Biochemist: This site on a DUF2147 domain-containing protein from Rhodobacterales mixes nonpolar side chains with polar groups and positively charged loops. How does a binder cover the greasy parts without stranding a charge away from water?

The target sequence is: MMTDQISGKGATLRRVLGGCLLAVMAGQAGAAEPVVGTWASPPDRKGQTGHVVIRDCGGAYCGRLERAFDPEGQEIVTKAVGEMVLRGMEPAAGGAYQGQVYVPLLDKVVAAKVEVQGDQLEVRGCAGIICNSQTWRRVH

The starting 65-residue minibinder is: SEEKEEDLKELKELTPIVAENYKEILFGYMFYDDDNDDDVSDEDKERIRRRKELHLRYFELLAKQ

Folding the sequences together gives this model.
Amino acid sequence: MMTDQISGKGATLRRVLGGCLLAVMAGQAGAAEPVVGTWASPPDRKGQTGHVVIRDCGGAYCGRLERAFDPEGQEIVTKAVGEMVLRGMEPAAGGAYQGQVYVPLLDKVVAAKVEVQGDQLEVRGCAGIICNSQTWRRVH
Amino acid sequence: SEEKEEDLKELKELTPIVAENYKEILFGYMFYDDDNDDDVSDEDKERIRRRKELHLRYFELLAKQ
């Protein structure tokens, strides 16, 4: 009764053809996305800065404020540290991403668009038709 | 309705004010901590409170549209 087990080897050959699919899937799986990484926000009105870490979050990208610093560069802990400040960032036209940005002062999310240009990240927030932007700089 | 007409008028009036101050509210206090406000003058706190109220009213009116 050796024939059925040898026929199972034919299914194994189909798994080798899956290796061609693996090569195709590996070819379609891109390198690390440029939006992923650690981005430094510019000083706020108190001179505080932050590091936002953008990563893949289940089919979209998210950005968590991981660290904050005073004007002298000393690390500080604020209520905002640990917050997901970029949420549900999905690919959009022109290599940009669209989702939401959390506005701590208002405790609201607004529509957000981000765009990578080398070591710069343009972060745009919009409430209705009113938009404004800030440039974050790559740390890593 | 009269209420809707008044709301649209208020929204139109608020829009340029909110637009002028939006960068401060969106990005200027991104790491703000109410408990760490000794670096913020009383004058600045009042300005922030007023602008915050205008932005919250603007969001309220947008949501009704």
């Amino acid at each position: 009764m050796m024939t059925d087990q040898i026929s199972g080897k034919g299914a194994t050959l189909r798994r080798v053809l899956g290796g061609c699919l693996l090569a195709v899937m590996a070819g379609q799986a891109g390198a690390a996305e440029p939006v992923v990484g650690t981005w430094a926000s510019p000083p706020d009105r108190k001179g505080q800065t932050g590091h936002v870490v953008i990563r893949d979050c289940g089919g979209a990208y998210c950005g968590r404020l991981e660290r904050a610093f005073d004007p002298e560069g000393q690390e500080i802990v604020t209520k905002a540290v640990g917050e997901m400040v970029l949420r549900g960032m999905e690919p959009a036209a022109g290599g940009a991403y669209q989702g939401q940005v959390y506005v701590p002062l208002l405790d609201k999310v607004v529509a957000a668009k981000v765009e990578v240009q080398g070591d710069q990240l343009e972060v745009r927030g919009c409430a209705g038709i009113i938009c404004n932007s800030q440039t974050w700089r790559r740390v890593h | 309705s009269e209420e809707k007409e008044e709301d649209l008028k208020e929204l139109k009036e608020l829009t340029p004010i909110v637009a002028e101050n939006y960068k401060e509210i969106l990005f200027g206090y991104m790491f703000y901590d109410d408990d760490n406000d000794d670096d913020v003058s009383d004058e600045d706190k009042e300005r922030i409170r007023r602008r915050k109220e205008l932005h919250l009213r603007y969001f309220e009116l947008l949501a009704k549209q």

Structural biologist: We can compare each variant with the working design, the best one so far. Every structure and binding outcome here is computed, with no experimental measurement behind it.

Biochemist: What does Gly28Gln do at the end of the binder's first helix?

Structural biologist: It scores level with the start, so glycine stays. The hydrogen bond to target Arg45 runs backbone to backbone and survives the swap. Glutamine also touches target Asp44, with no evident benefit.

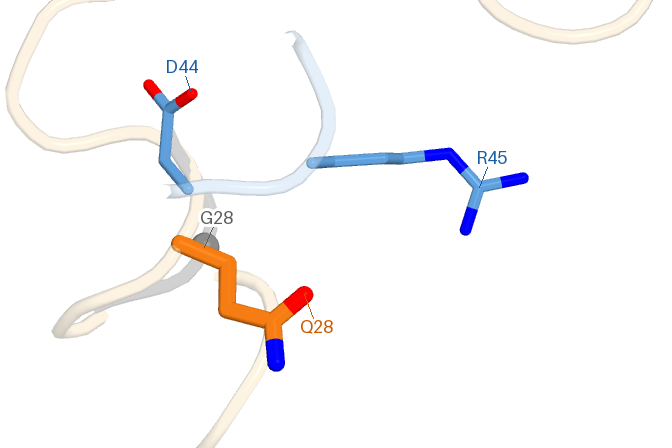
Gly28Gln beside target Asp44 and Arg45, with the old side chain gray, the new one orange and target residues blue. Each close-up shows one of several predicted models, with close polar atoms joined by dashes; the text counts only contacts that most of the models share.

Biochemist: And removing a charge from that helix with Glu24Asn?

Structural biologist: The score hardly moves, and glutamate remains. Its salt bridge to target Arg45 becomes a hydrogen bond, while binder Arg47 no longer sits near that like charge. Those effects may offset each other.

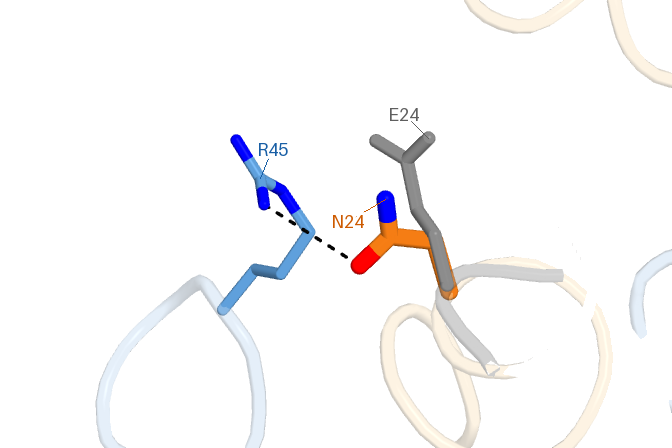
Glu24Asn next to target Arg45.

Biochemist: How does Gly28Trp fare?

Structural biologist: It scores below the working design and is dropped. Tryptophan rests against target Asp44, as glutamine does, but the backbone hydrogen bond to target Arg45 disappears. The position seems to accept a flexible side chain more readily than a bulky ring.

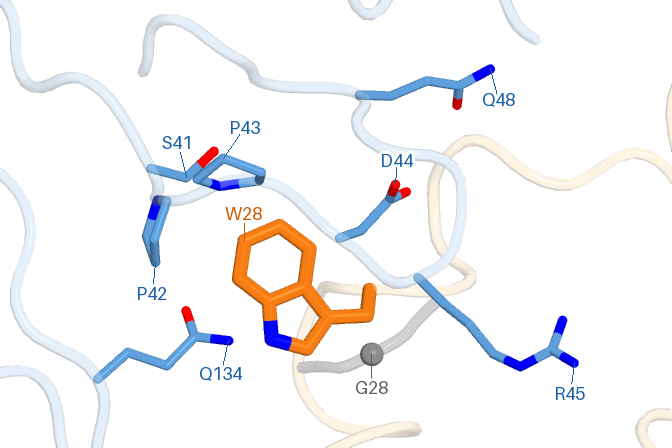
Gly28Trp among target residues including Pro43, Asp44 and Arg45.

Biochemist: What about Ile25Tyr, also in the first helix?

Structural biologist: That variant scores below the working design, which keeps isoleucine. Either side chain meets target Leu105 and Leu106, but with tyrosine present, binder Phe59 loses its contact with Leu106. The larger residue may crowd this nonpolar patch.

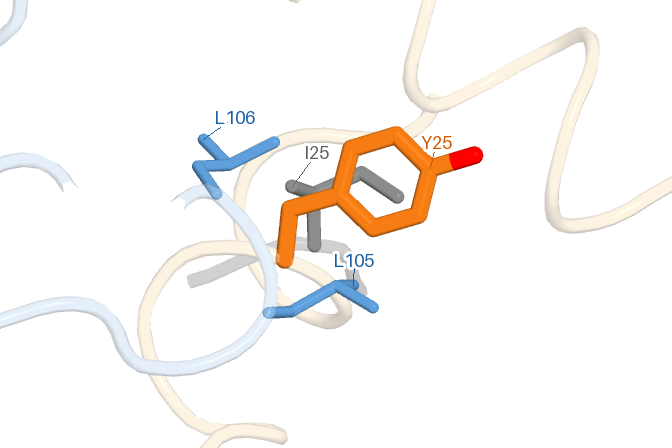
Ile25Tyr with target Leu105 and Leu106.

Biochemist: Lys23Arg keeps the positive charge on that helix. Does it matter?

Structural biologist: The two score alike, so lysine stays. Arginine still lies against target Asn132 and adds hydrogen bonds to it and to the backbone of target Ser133. These may only replace bonds otherwise made with water.

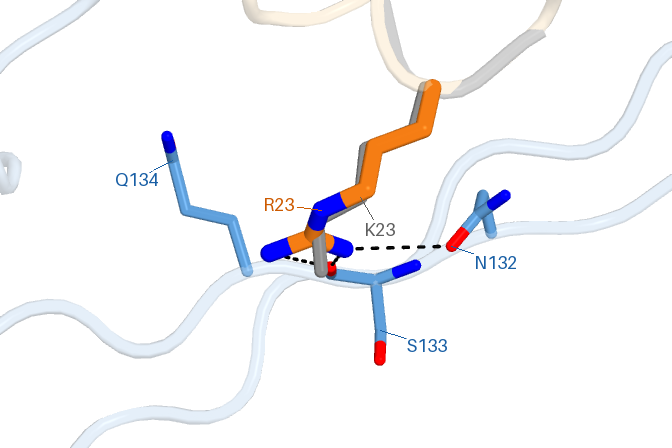
Lys23Arg alongside target Asn132, Ser133 and Gln134.

Biochemist: Next door, what happens with Tyr22Glu?

Structural biologist: It is effectively a tie, and the swap is left out. Tyrosine covers target Ala127, Ile130, Cys131 and Asn132, whereas glutamate reaches only Ile130 and Asn132. That suggests tyrosine gains little overall from its broader footprint.

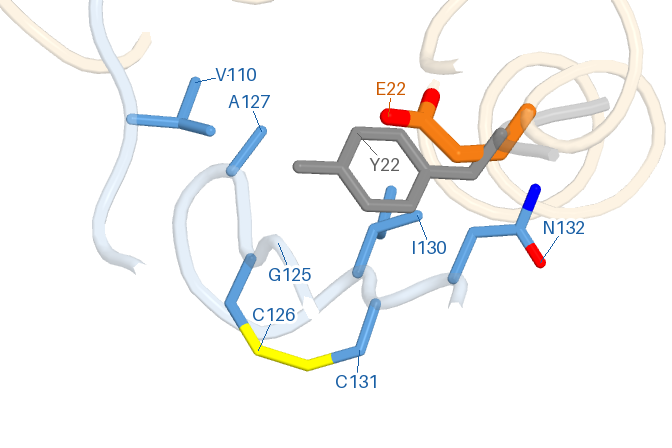
Tyr22Glu near target Ala127, Ile130, Cys131 and Asn132.

Biochemist: And Phe31Arg, in the loop between the binder's helices?

Structural biologist: Arginine scores below phenylalanine and is not kept. The ring lies against target Asp44, Gln48, Thr49, Gly50 and Leu65. Arginine retains only Gln48 from that set and brings its charge close to target Lys46, while binder Tyr29 loses its hydrogen bond to target Arg45. Lost packing and repulsion probably both contribute.

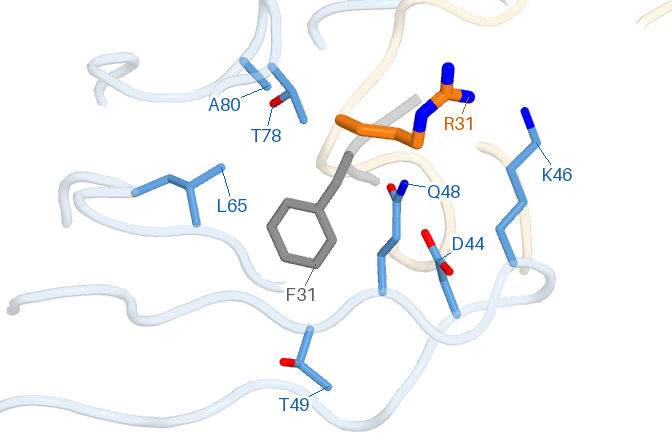
Phe31Arg amid target Asp44, Lys46, Gln48, Thr49 and Leu65.

Biochemist: Further along the loop, what does Asn36Gln change?

Structural biologist: Nothing appreciable in the score, so asparagine remains. Neither amide holds a consistent contact with the target, which may be why the extra length goes unnoticed.

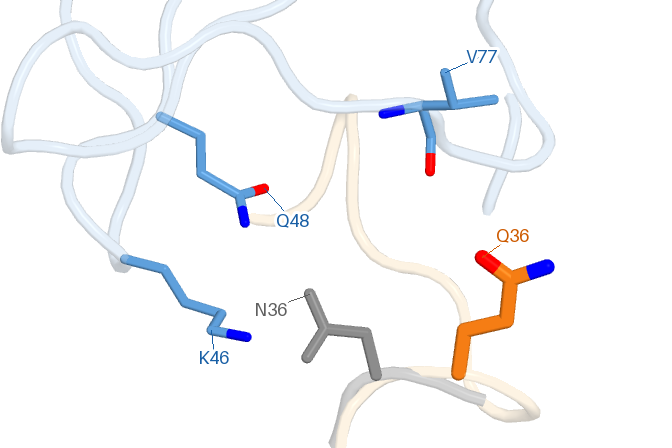
Asn36Gln shown with target Lys46, Gln48 and Val77.

Biochemist: How about Leu62Val, toward the end of the second helix?

Structural biologist: It scores on a par with the working design, and leucine stays. Both side chains touch target Gly128, so the shorter one appears sufficient.

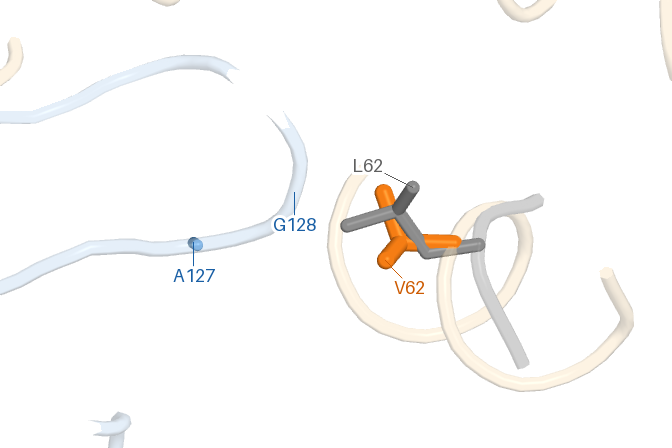
Leu62Val beside target Ala127 and Gly128.

Biochemist: Back in the first helix, what does Tyr22Phe do?

Structural biologist: It scores far above the working design and takes its place. Without the hydroxyl, the ring keeps target Ala127, Ile130 and Cys131, leaves Asn132, and gains Gly125 and Cys126. A wholly nonpolar ring can probably settle against these small residues without the cost of burying a polar group. Tyrosine and glutamate would both face that cost, which could explain their tie.

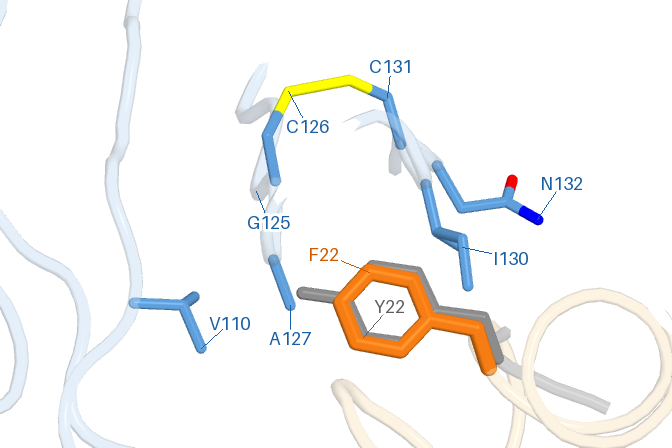
Tyr22Phe with target Gly125, Cys126, Ala127, Ile130 and Cys131.

Biochemist: With Phe22 in the binder, how does Lys23Gln compare?

Structural biologist: It comes out even, so lysine is retained. In this design lysine already touches target Asn132 and hydrogen bonds to the backbone of target Ser133. Glutamine does both and adds a bond to Asn132, so the positive charge seems dispensable.

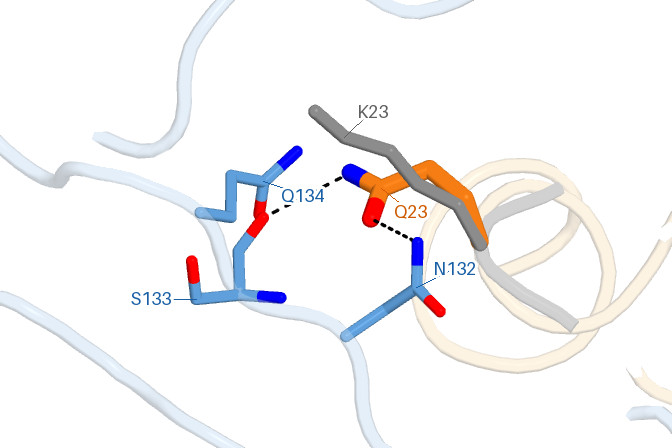
Lys23Gln near target Asn132, Ser133 and Gln134.

Biochemist: What about Ile25Val?

Structural biologist: Valine scores above isoleucine and joins Phe22 in the working design. In the Phe22 background, isoleucine touches only target Leu106, while valine meets both Leu105 and Leu106. Taken with the tyrosine result, this suggests that a compact side chain seats the helix better against the leucine pair.

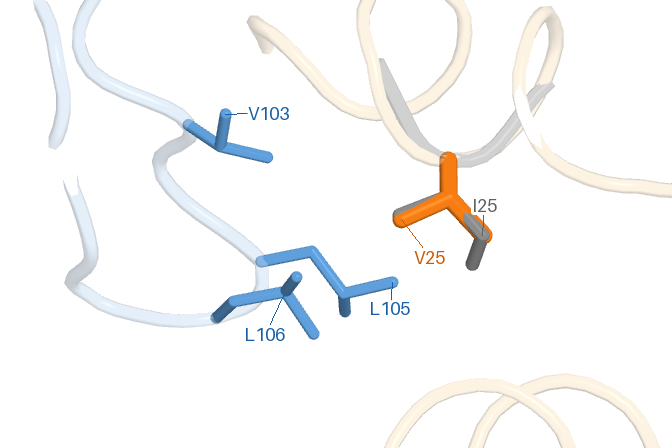
Ile25Val beside target Val103, Leu105 and Leu106.

Biochemist: Suppose Phe22His and Phe27Leu in the first helix come together with Asp35Gln in the loop?

Structural biologist: That variant scores far below the working design, and none of its swaps is kept. Histidine hydrogen bonds to the backbone of target Cys131 but gives up target Gly125, Cys126 and Ala127. Leucine at 27 trades target Val123 and Ser133 for Val101, staying in touch with Gln134. Glutamine at 35 still meets target Lys79, without the salt bridge. A polarity penalty at 22 would fit, but the blame cannot be assigned to one swap.

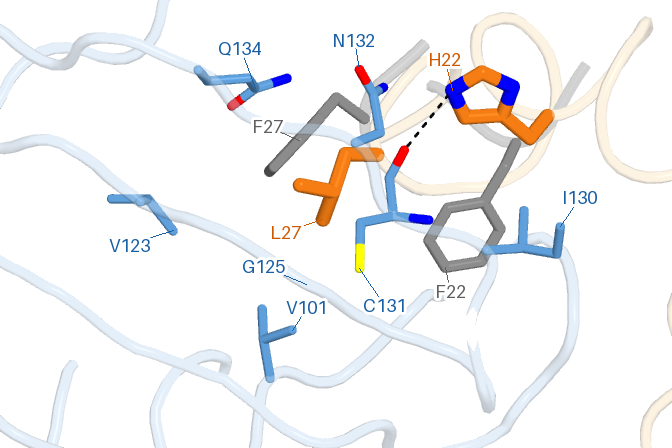
Phe22His and Phe27Leu among target Val101, Val123, Gly125, Cys131 and Gln134.

Biochemist: The binder has its own Asp44, in the second helix. What does Asp44Glu do?

Structural biologist: The score is essentially unchanged, and aspartate stays. It has no lasting target contact, whereas the longer glutamate forms a salt bridge with target Arg45. The cost of shedding water and fixing a flexible side chain may cancel that attraction.

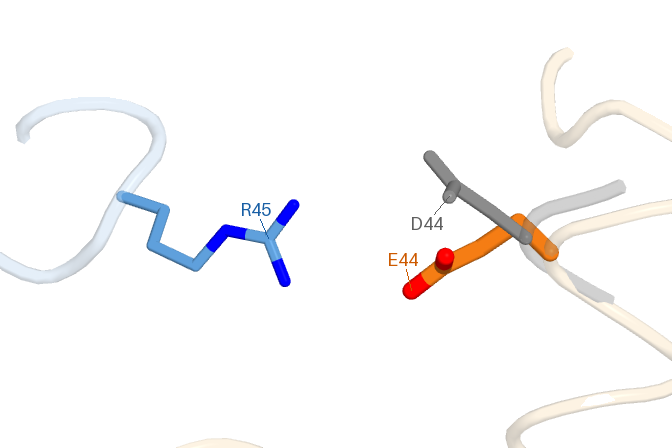
The binder's Asp44Glu with target Arg45.

Biochemist: And Ile48Phe, a turn along that helix?

Structural biologist: It falls far below the working design and is discarded. Isoleucine only grazes target Leu105, and phenylalanine finds no stable contact. In the loop, binder Asp34 and Asp39 lose salt bridges to target Lys79 and Lys46, respectively, though binder Asp37 gains one to Lys46. The ring may disturb the loop's position, but the local contacts don't explain so large a drop.

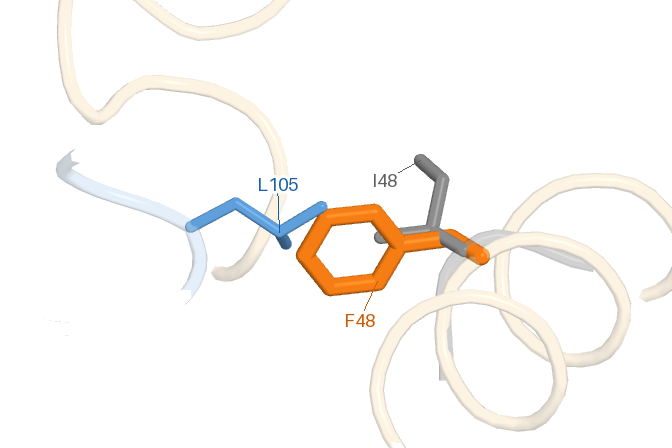
Ile48Phe shown with target Leu105.

Biochemist: What comes of Met30Trp and Asp34Glu in the loop, plus Phe59Leu in the second helix?

Structural biologist: Together they score above the working design, and all three are carried forward. Methionine touches only target Leu65, while tryptophan also reaches target Val52, Val85, Pro104 and Trp136. Glutamate at 34 loses the salt bridge to target Lys79. Leucine at 59 keeps target Lys108 but lets go of Leu106, Val110 and Ala127. The broad indole covering a nonpolar patch is a plausible source of the gain, although no variant isolates it.

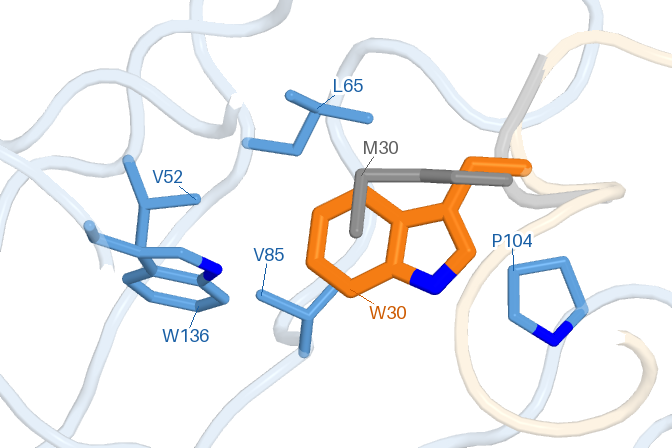
Met30Trp with target Val52, Leu65, Val85, Pro104 and Trp136.

Biochemist: Beside that tryptophan, how does Tyr29Met do?

Structural biologist: It scores about the same, leaving tyrosine in place. Both residues lean on target Leu105, so that contact apparently needs no aromatic ring.

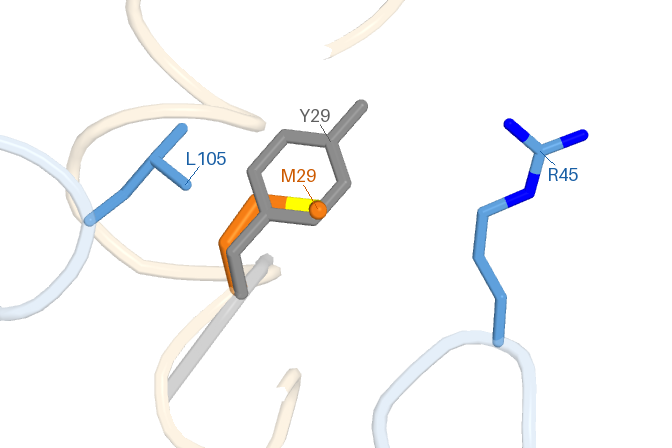
Tyr29Met near target Arg45 and Leu105.

Biochemist: And Ile48Thr?

Structural biologist: Threonine scores level with isoleucine, which stays. Isoleucine now sits against target Leu105, and threonine just brushes it. Given the phenylalanine result, this position seems to tolerate a smaller, branched residue much better than added bulk.

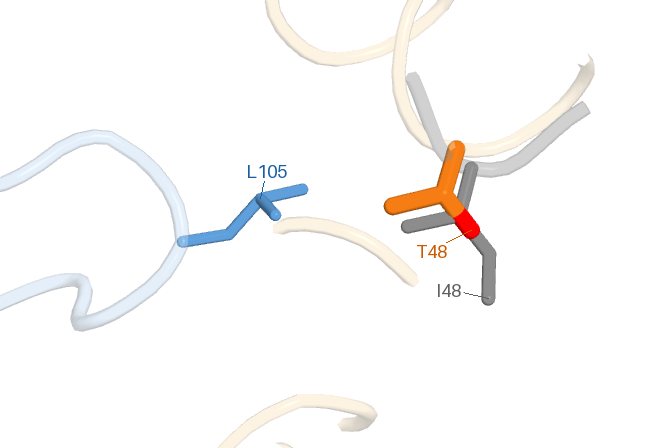
Ile48Thr beside target Leu105.

Biochemist: Which design ranks highest overall?

Structural biologist: The one carrying Tyr22Phe, Ile25Val, Met30Trp, Asp34Glu and Phe59Leu. It scores far above the start, and its interface is predicted with confidence.

Its sequence is: SEEKEEDLKELKELTPIVAENFKEVLFGYWFYDEDNDDDVSDEDKERIRRRKELHLRYLELLAKQ

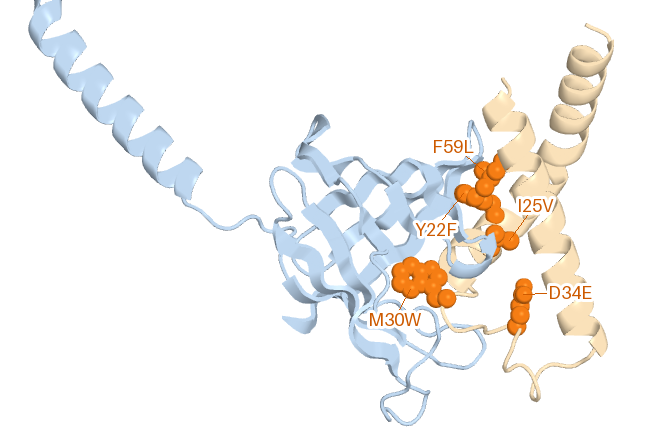
The whole final complex, with the target pale blue, the binder pale orange and side chains that differ from the start as orange spheres.

Biochemist: So what does this target want from a binder?

Structural biologist: The predictions favor nonpolar side chains sized to each patch. The clearest case is phenylalanine at binder position 22, against the target's Gly125 to Cys131 stretch. They also favor compact valine at 25 against target Leu105 and Leu106, and phenylalanine over arginine at 31 near target Leu65. Binder Trp30 and Phe27 extend the modelled packing, though their support comes only from combined swaps.

Polar positions such as binder 23, 24 and 44 look more forgiving, and extra hydrogen bonds or salt bridges there bring no predicted gain in binding. The predictions argue against large rings at binder positions 25, 28 and 48, a polar group at 22, and a positive charge at 31 beside target Lys46.